A nanobody against a RelE/ParE family toxin

The target is a type II toxin-antitoxin system RelE/ParE family toxin from Labrys.

Target sequence: MTTRYEIFFRLNARSDLLSIYKHIAKAVAPKTAGSFVLGIEEFCRGLTQFPQRGIVRPGMRPGTRLAFYRRQVTISYFIDEENKRIVILEILGKGRDFEAALGIKNKNG

Starting nanobody, numbered sequentially along the chain: EVQLVESGGGVVQPGGSLRLSCVASRITLSDSFMAWYRQTPGNQRDWLATIFDPGTAVYADSVKGRFTVSRDNAKNTVYLQMNSLRPEDTALYYCRDRLLGYWGQGTLVTVSS

A model of the two together, with the target as the first chain:
Amino acid sequence: MTTRYEIFFRLNARSDLLSIYKHIAKAVAPKTAGSFVLGIEEFCRGLTQFPQRGIVRPGMRPGTRLAFYRRQVTISYFIDEENKRIVILEILGKGRDFEAALGIKNKNG
Amino acid sequence: EVQLVESGGGVVQPGGSLRLSCVASRITLSDSFMAWYRQTPGNQRDWLATIFDPGTAVYADSVKGRFTVSRDNAKNTVYLQMNSLRPEDTALYYCRDRLLGYWGQGTLVTVSS
């Protein structure tokens, strides 16, 4: 029997996603922004397949893991085993790298 | 807590149309990405469409051009207009708040002659 995890975006991660959407929608186009943030959200949901695949680094709060979407977006999360949830804490892009990657690659919505 | 209640399902012939509704409580729709999914027995729930901030939506290829998602913020309601329905659209249809992770109970759509 396969244990299923649910994805839960904590308040900061939700705010991060909305901010990424608004930034790309203004800088490029709403449909491009929608496709990009949908990609992030789908990537996060994919963590349920192998939740422990994220990287643990020294100096982070114990239990926090990092995953990377398209080398442009860092997703911090932890695994809540008690409630069978993957809790997405923050979704961060580096401003220059984030915008440059979007501008360098021709965007298709 | 948050409640999502779908309605509008029923039996319709191939080529027909239905409009599903999802009424949300205790959330503000503009603070989330609202989505529609469907599920057939023994399968995972398939994503159909997500509506973002005002008037922008993305669709799965299987329903693009046939289904339209919209929302009415005054009624805190998301809609799924389904046109040109096919027998393979038969499923239990769910509304979801993608960021909070809440699901509705589902509404059944049957496309049959």
């Amino acid at each position: 029997m396969t244990t299923r995890y649910e994805i839960f975006f904590r308040l900061n991660a939700r705010s991060d996603l909305l901010s990424i959407y608004k930034h790309i929608a203004k800088a490029v186009a709403p449909k491009t922004a929608g496709s990009f943030v949908l990609g992030i959200e789908e990537f996060c949901r994919g963590l349920t397949q192998f939740p422990q695949r994220g990287i643990v680094r020294p100096g982070m709060r114990p239990g926090t893991r990092l995953a990377f979407y398209r080398r442009q977006v860092t997703i911090s999360y932890f695994i809540d085993e008690e409630n069978k949830r993957i809790v997405i804490l923050e979704i961060l892009g580096k401003g220059r790298d984030f915008e440059a990657a979007l501008g360098i690659k021709n965007k298709n919505g | 807590e948050v409640q999502l209640v779908e309605s509008g399902g029923g039996v319709v012939q191939p080529g027909g149309s239905l409009r599903l509704s999802c009424v949300a409580s205790r959330i503000t729709l503009s603070d989330s990405f609202m989505a529609w999914y469907r599920q057939t027995p023994g399968n995972q729930r398939d994503w159909l469409a997500t509506i973002f901030d005002p008037g922008t939506a993305v669709y799965a290829d299987s329903v693009k051009g046939r289904f339209t998602v919209s929302r009415d913020n005054a009624k805190n309601t998301v809609y799924l207009q389904m046109n040109s329905l096919r027998p393979e659209d038969t499923a239990l249809y769910y509304c979801r708040d993608r960021l909070l992770g809440y699901w509705g109970q589902g509404t059944l759509v049957t496309v049959s002659s």

All structures and outcomes described here are computed predictions, and none has been measured in an experiment.

The first variant makes four changes in the binder's CDR3, R96G, R98F, L100S and G101E, and is predicted to bind more tightly than the starting design. Arg98 gives up a salt bridge to target Glu41 and a backbone hydrogen bond to target Arg45, and the phenylalanine replacing it rests against the target's Val37 and Glu41. Gly96 removes a positive charge from beside Arg45, Ser100 drops the leucine's contact with target Arg14, and Glu101 reaches target Phe8. Binder Leu99 also gains target Phe9, while binder Thr56 loses a hydrogen bond to target Tyr21. No single change can take the credit, and all four pass into the template, the best design so far.

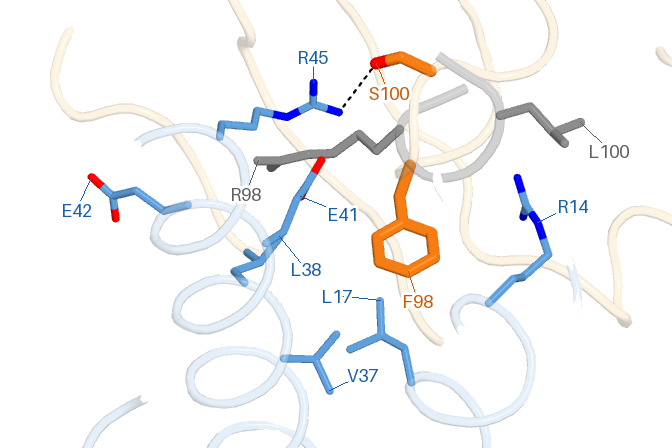
R98F and L100S, with old side chains in gray, new ones in orange, and target residues including Arg14, Val37, Glu41 and Arg45 in blue. These views use one predicted model apiece and draw its polar contacts as dashes; the text goes by what most predictions agree on, which may be fewer bonds.

With F52L, V58P, F98V and L99F together, predicted affinity is far lower than the template's. The binder can no longer be placed reliably on the target. In the template, these four side chains cover a largely nonpolar surface that includes the target's Phe9, Leu17, Tyr21, Val37 and Leu38, and reshaping them all at once probably spoils the fit.

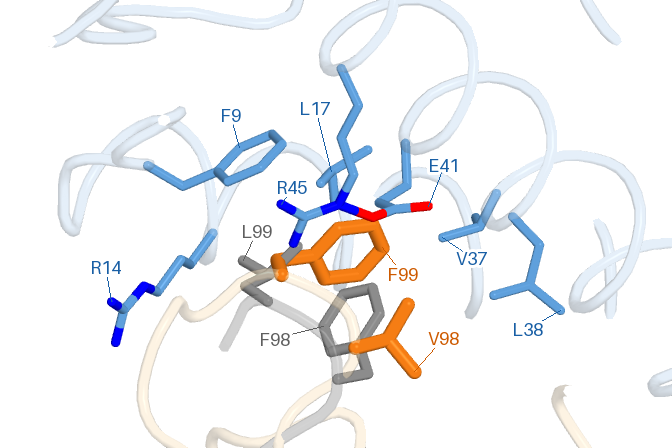
L99F and F98V beside target Phe9, Arg14, Leu17, Val37 and Glu41.

F98Q alone leaves predicted binding about the same, so the template keeps its phenylalanine. Glutamine trades target Val37 for Leu38 and hydrogen-bonds to Glu41, while binder Leu99 gains a backbone hydrogen bond to target Arg14. An aromatic ring appears dispensable here, perhaps because the new polar contacts offset the lost nonpolar surface.

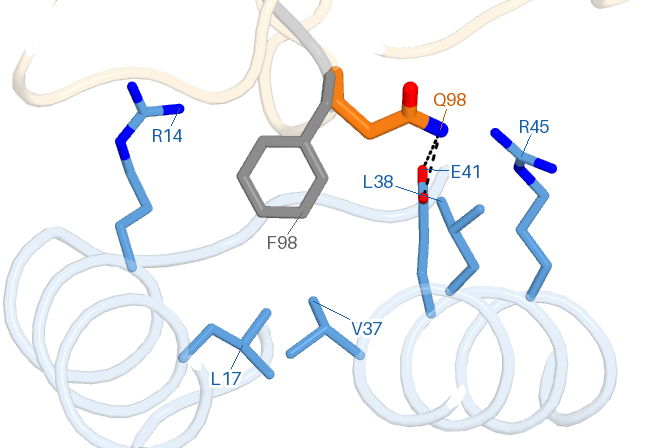
F98Q with target Val37, Leu38 and Glu41.

S100T also scores about level with the template and is not retained. The binder's serine has no steady partner, whereas threonine forms a hydrogen bond to target Arg45. An exposed hydrogen bond competes with water, which may be why this one adds so little.

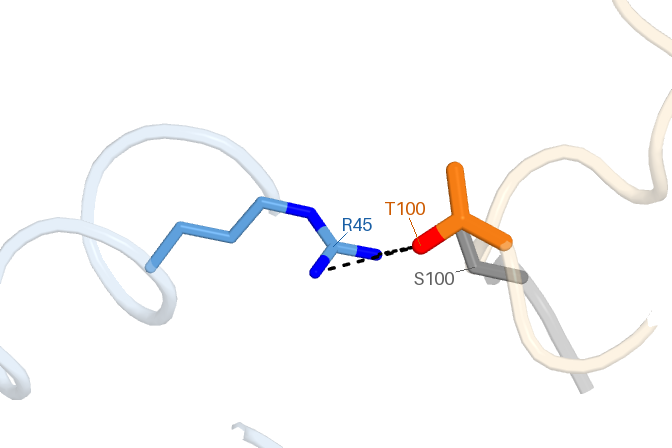
S100T and target Arg45.

F98L is predicted to boost binding. Leucine lies against target Leu38 and Glu41, where phenylalanine meets Val37 and Glu41, and it adds a backbone hydrogen bond to target Arg45. Elsewhere, binder Leu99 forms a backbone hydrogen bond to target Arg14, and binder Phe33 and Thr56 gain the target's Leu17 and Lys31 respectively, although binder Asp53 leaves target Tyr21. The smaller nonpolar side chain may let CDR3 settle more closely against the target's helices. Leu98 joins the template.

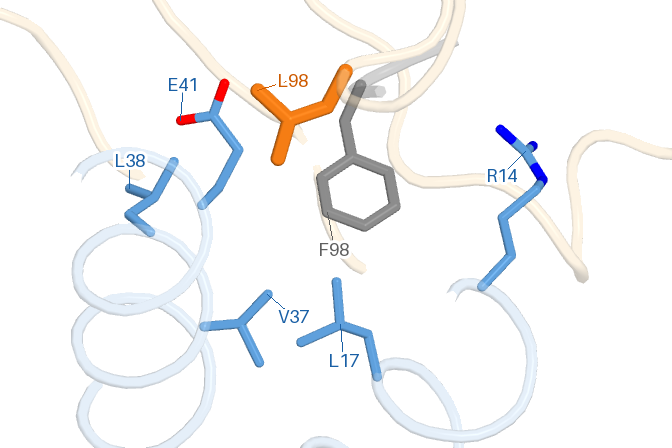
F98L among target Arg14, Leu17, Val37, Leu38 and Glu41.

In CDR1, D31P lowers predicted affinity. The binder's Asp31 makes no lasting contact, and proline only grazes target Leu18, while binder Thr56 loses its contact with target Lys31. These small differences do not clearly account for the result, though proline may restrict the loop's backbone unfavorably.

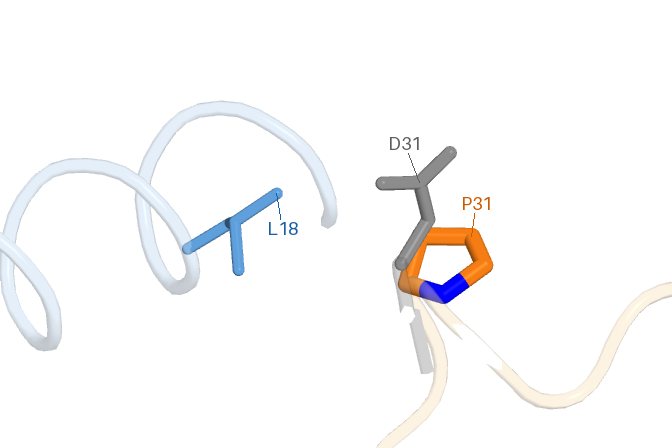
D31P near target Leu18.

The variant carrying F33I, F52T, V58S and L98R scores far below the template. It yields no dependable bound structure. The binder's Phe33 normally meets target Leu17, Leu18, Tyr21 and Val37, and its Phe52 meets target Tyr21, Gly34, Val37 and Leu38. Losing both rings while making two other partners of Leu38 polar plausibly dismantles the hydrophobic center of the interface.

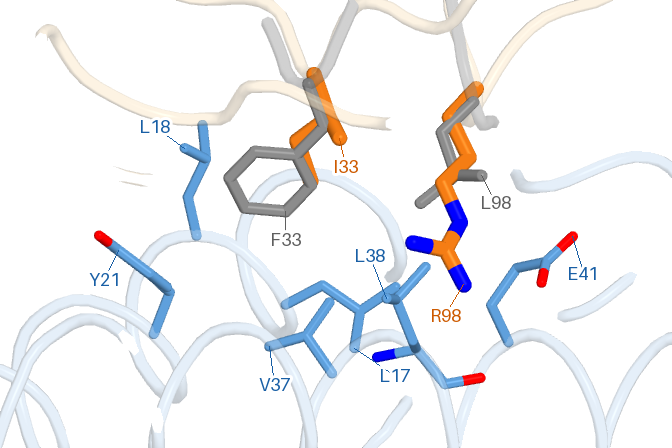
L98R and F33I laid onto the template's pose, with target Leu17, Leu18, Tyr21, Val37, Leu38 and Glu41.

With L98R by itself, the nanobody is predicted to bind far more weakly. Arginine keeps the leucine's contacts with target Leu38, Glu41 and Arg45, and even adds a salt bridge to Glu41. However, target Arg14 loses both its salt bridge with binder Asp97 and its backbone hydrogen bond with binder Leu99. The long, charged side chain seems to unsettle its neighbors, at a cost that the new ion pair does not repay.

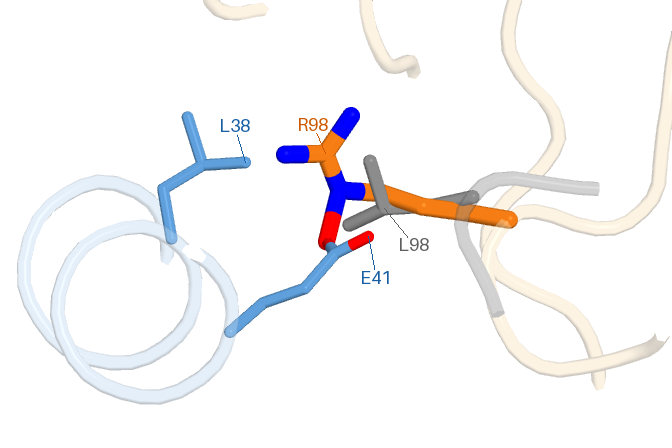
L98R beside target Leu38 and Glu41.

Combining F33Y, T50K, T56S and L98T is predicted to diminish binding. Target Glu41 gains a hydrogen bond from binder Tyr33 and a salt bridge from binder Lys50, but position 33 gives up the target's Leu17, Leu18 and Tyr21. Binder Thr98 and Phe52 both lose target Leu38, Ser56 exchanges target Lys31 for Tyr21, and the bridge from binder Asp97 to target Arg14 breaks. Polar bonds to Glu41 appear a poor trade for nonpolar packing, although the four effects cannot be separated.

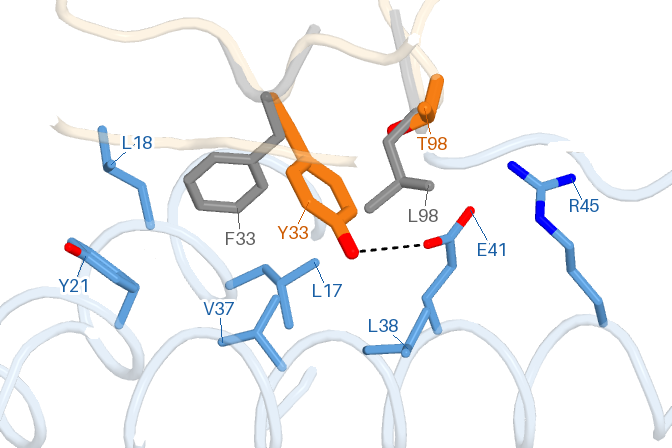
F33Y and L98T with target Leu17, Leu18, Tyr21, Leu38 and Glu41.

A57Q, in CDR2, scores below the template. Alanine and glutamine alike only brush target Lys31, and the visible loss lies elsewhere, between binder Phe33 and target Leu17. The local contacts leave this outcome unexplained.

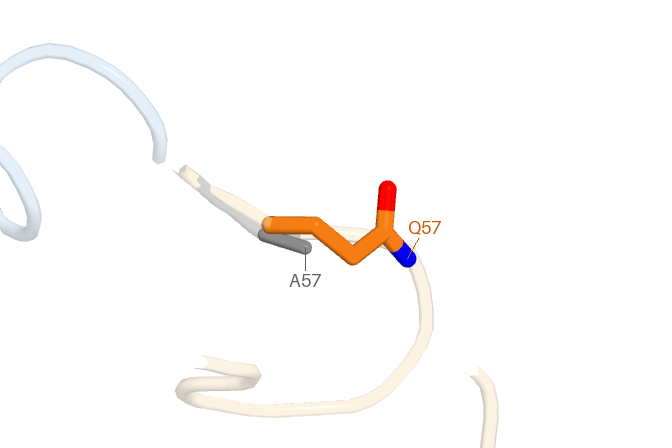
A57Q, with no target residue close enough to be drawn.

G96R restores the starting residue, and predicted affinity is higher. Glycine has no steady contact, whereas arginine puts a positive charge close to target Arg45, which would ordinarily be repulsive. The only contact gained elsewhere is between binder Glu101 and target Phe8. Arginine may help by shaping CDR3, since it allows less backbone freedom than glycine, but its own contacts do not explain the gain. Arg96 is carried forward in the template.

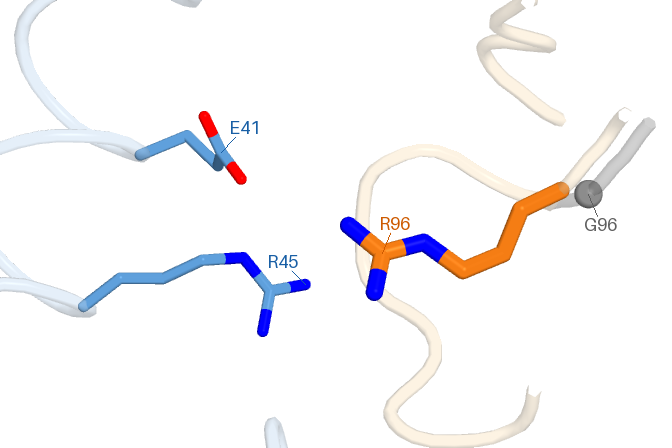
G96R near target Glu41 and Arg45.

A variant with F33V, F52H, R96Q and L98N is predicted to bind much more weakly than this new template. No trustworthy arrangement of the complex emerges. Valine shrinks the side chain facing target Leu18, Tyr21 and Val37, while histidine and asparagine bring polar groups to positions that cover target Leu38. Lost hydrophobic contact is a likely cause, and removing the binder's Arg96 may add to it.

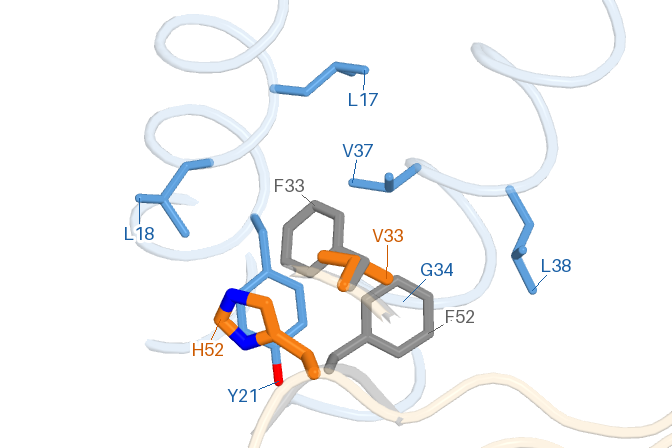
F52H and F33V laid onto the template's pose, with target Leu18, Tyr21, Gly34, Val37 and Leu38.

F52Y, D53S, V58I and D97E together sharply lower predicted affinity. The binder's position becomes uncertain, so only the old contacts offer clues. Its Phe52 and Val58 sit over target Gly34 and Leu38, its Asp53 hydrogen-bonds to target Tyr21, and its Asp97 pairs with target Arg14. A glycine in a helix permits a very close approach, so even an added hydroxyl or methyl group may crowd this spot. Both polar links may suffer as well.

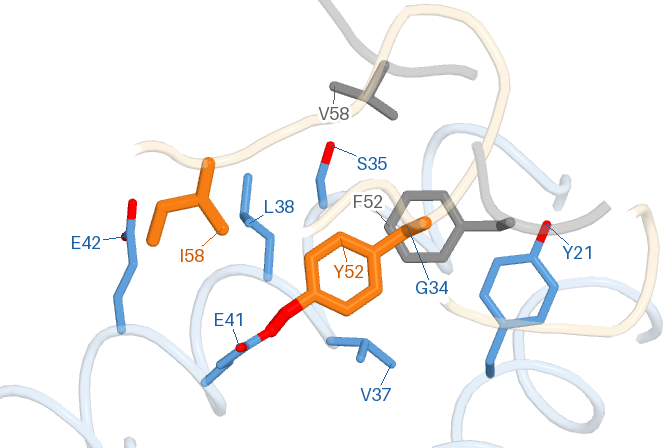
F52Y and V58I with target Tyr21, Gly34, Val37 and Leu38.

Y102H makes no appreciable difference to predicted binding, and the template stays as it is. Neither tyrosine nor histidine engages the target steadily from this end of CDR3, which is consistent with a tolerant position.

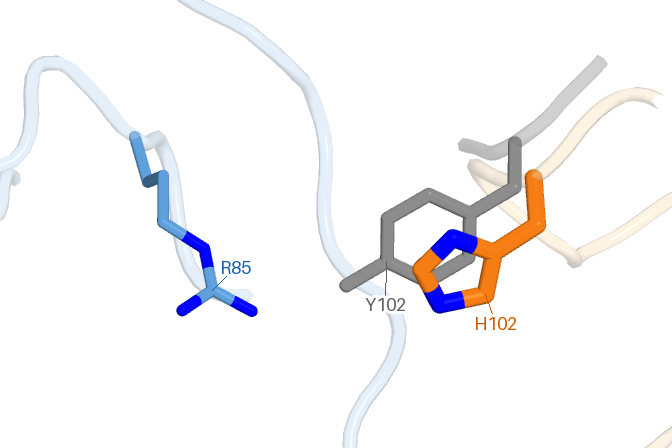
Y102H and target Arg85.

The set D31Q, T50S, T56L and Y102A scores far below the template. The prediction settles on no reliable binding mode. Of the binder residues replaced, only Thr56 has substantial contacts, with target Pro30 and Lys31, while Asp31 and Thr50 merely skim the target's Leu18 and Leu38. A bulkier leucine might fit poorly at 56, but the contacts cannot assign so large a loss to any one change.

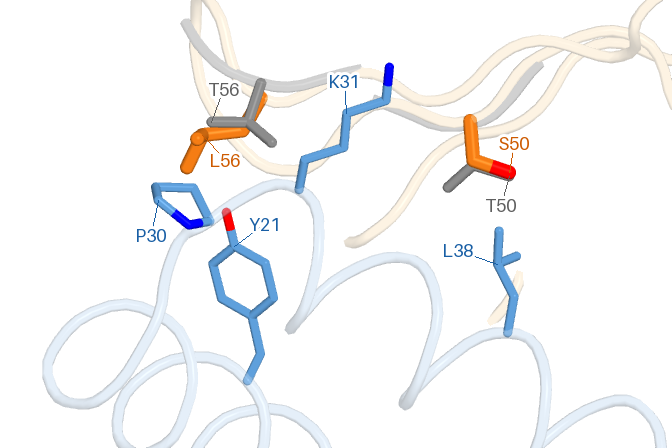
T56L and T50S laid onto the template's pose, with target Tyr21, Pro30, Lys31 and Leu38.

F52G, L98W, L99I and S100N are together predicted to diminish binding greatly. The nanobody adopts a different pose, with Gly52 retaining only a trace of contact with target Leu38. Trp98 takes over the target's Phe9, Arg14 and Leu17, formerly the partners of binder Leu99, and Ile99 moves to target Leu18. The backbone hydrogen bonds from CDR3 to target Arg14 and Arg45 disappear. Removing one large ring and adding another elsewhere probably destroys the match in shape.

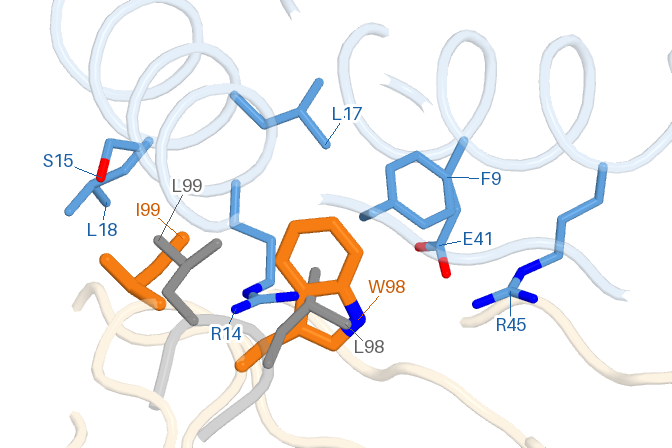
L98W and L99I, with the template laid onto the new pose, beside target Phe9, Arg14, Leu17 and Leu18.

For L99F alone, predicted affinity is lower. Phenylalanine still meets target Phe9, Arg14 and Leu17, and reaches Glu41 too. Yet the backbone hydrogen bond to Arg14 is lost, along with that residue's salt bridge to binder Asp97. The larger ring may hold the loop away from these polar contacts, and the template keeps leucine.

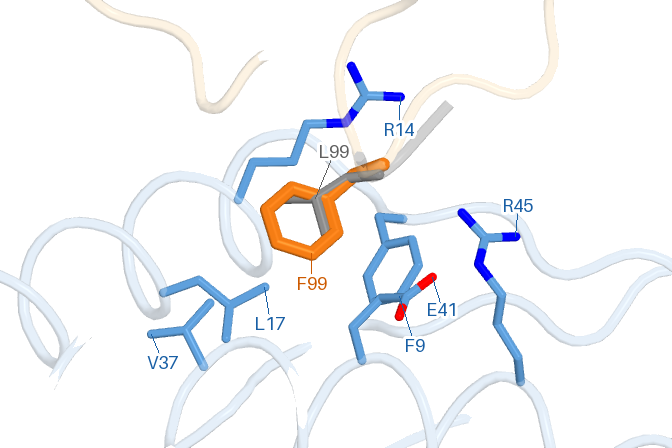
L99F among target Phe9, Arg14, Leu17 and Glu41.

The best design overall is the template obtained with G96R. It differs from the starting nanobody by R98L, L100S and G101E, is predicted to bind far more tightly, and has a confidently modelled interface.

Final sequence: EVQLVESGGGVVQPGGSLRLSCVASRITLSDSFMAWYRQTPGNQRDWLATIFDPGTAVYADSVKGRFTVSRDNAKNTVYLQMNSLRPEDTALYYCRDLLSEYWGQGTLVTVSS

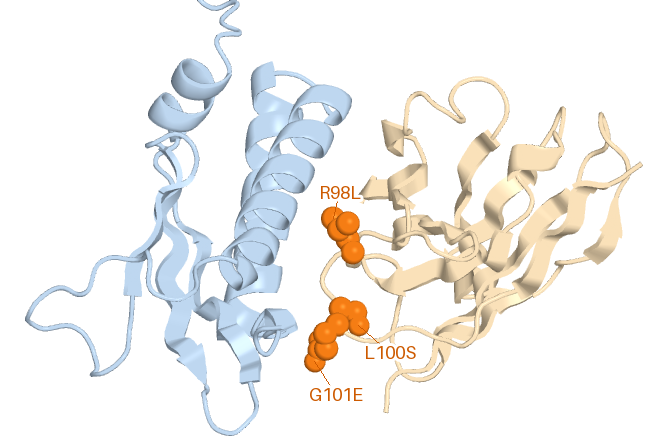
The final complex, with the target in pale blue, the binder in pale orange, and the side chains that differ from the start as orange spheres.

Against this target, the predictions favor a closely fitted nonpolar surface over the helices bearing Leu17, Leu18, Tyr21, Gly34, Val37 and Leu38. In the binder's CDR3, the evidence is clearest for leucine at both 98 and 99: it scores above phenylalanine at each position, and far above arginine at 98. Binder Phe33 and Phe52 supply aromatic rings, flanked by Trp47, Val58 and the small Thr56. Their individual requirements are less certain, because Trp47 is never changed and the others change only in groups.

Around this center, the favored design joins binder Asp53 to target Tyr21, binder Asp97 to target Arg14, and binder Glu101 to target Phe8, with backbone hydrogen bonds from CDR3 to target Arg14 and Arg45. The predictions also prefer arginine to glycine at binder position 96, despite the nearby like charge, while 100 tolerates threonine and 102 histidine. They disfavor proline at 31, glutamine at 57, and reshaping several central side chains at once. Added polar bonds to target Glu41 bring no predicted gain in the variants that carry them, and are best avoided when they cost nonpolar packing or the loop's hold on target Arg14.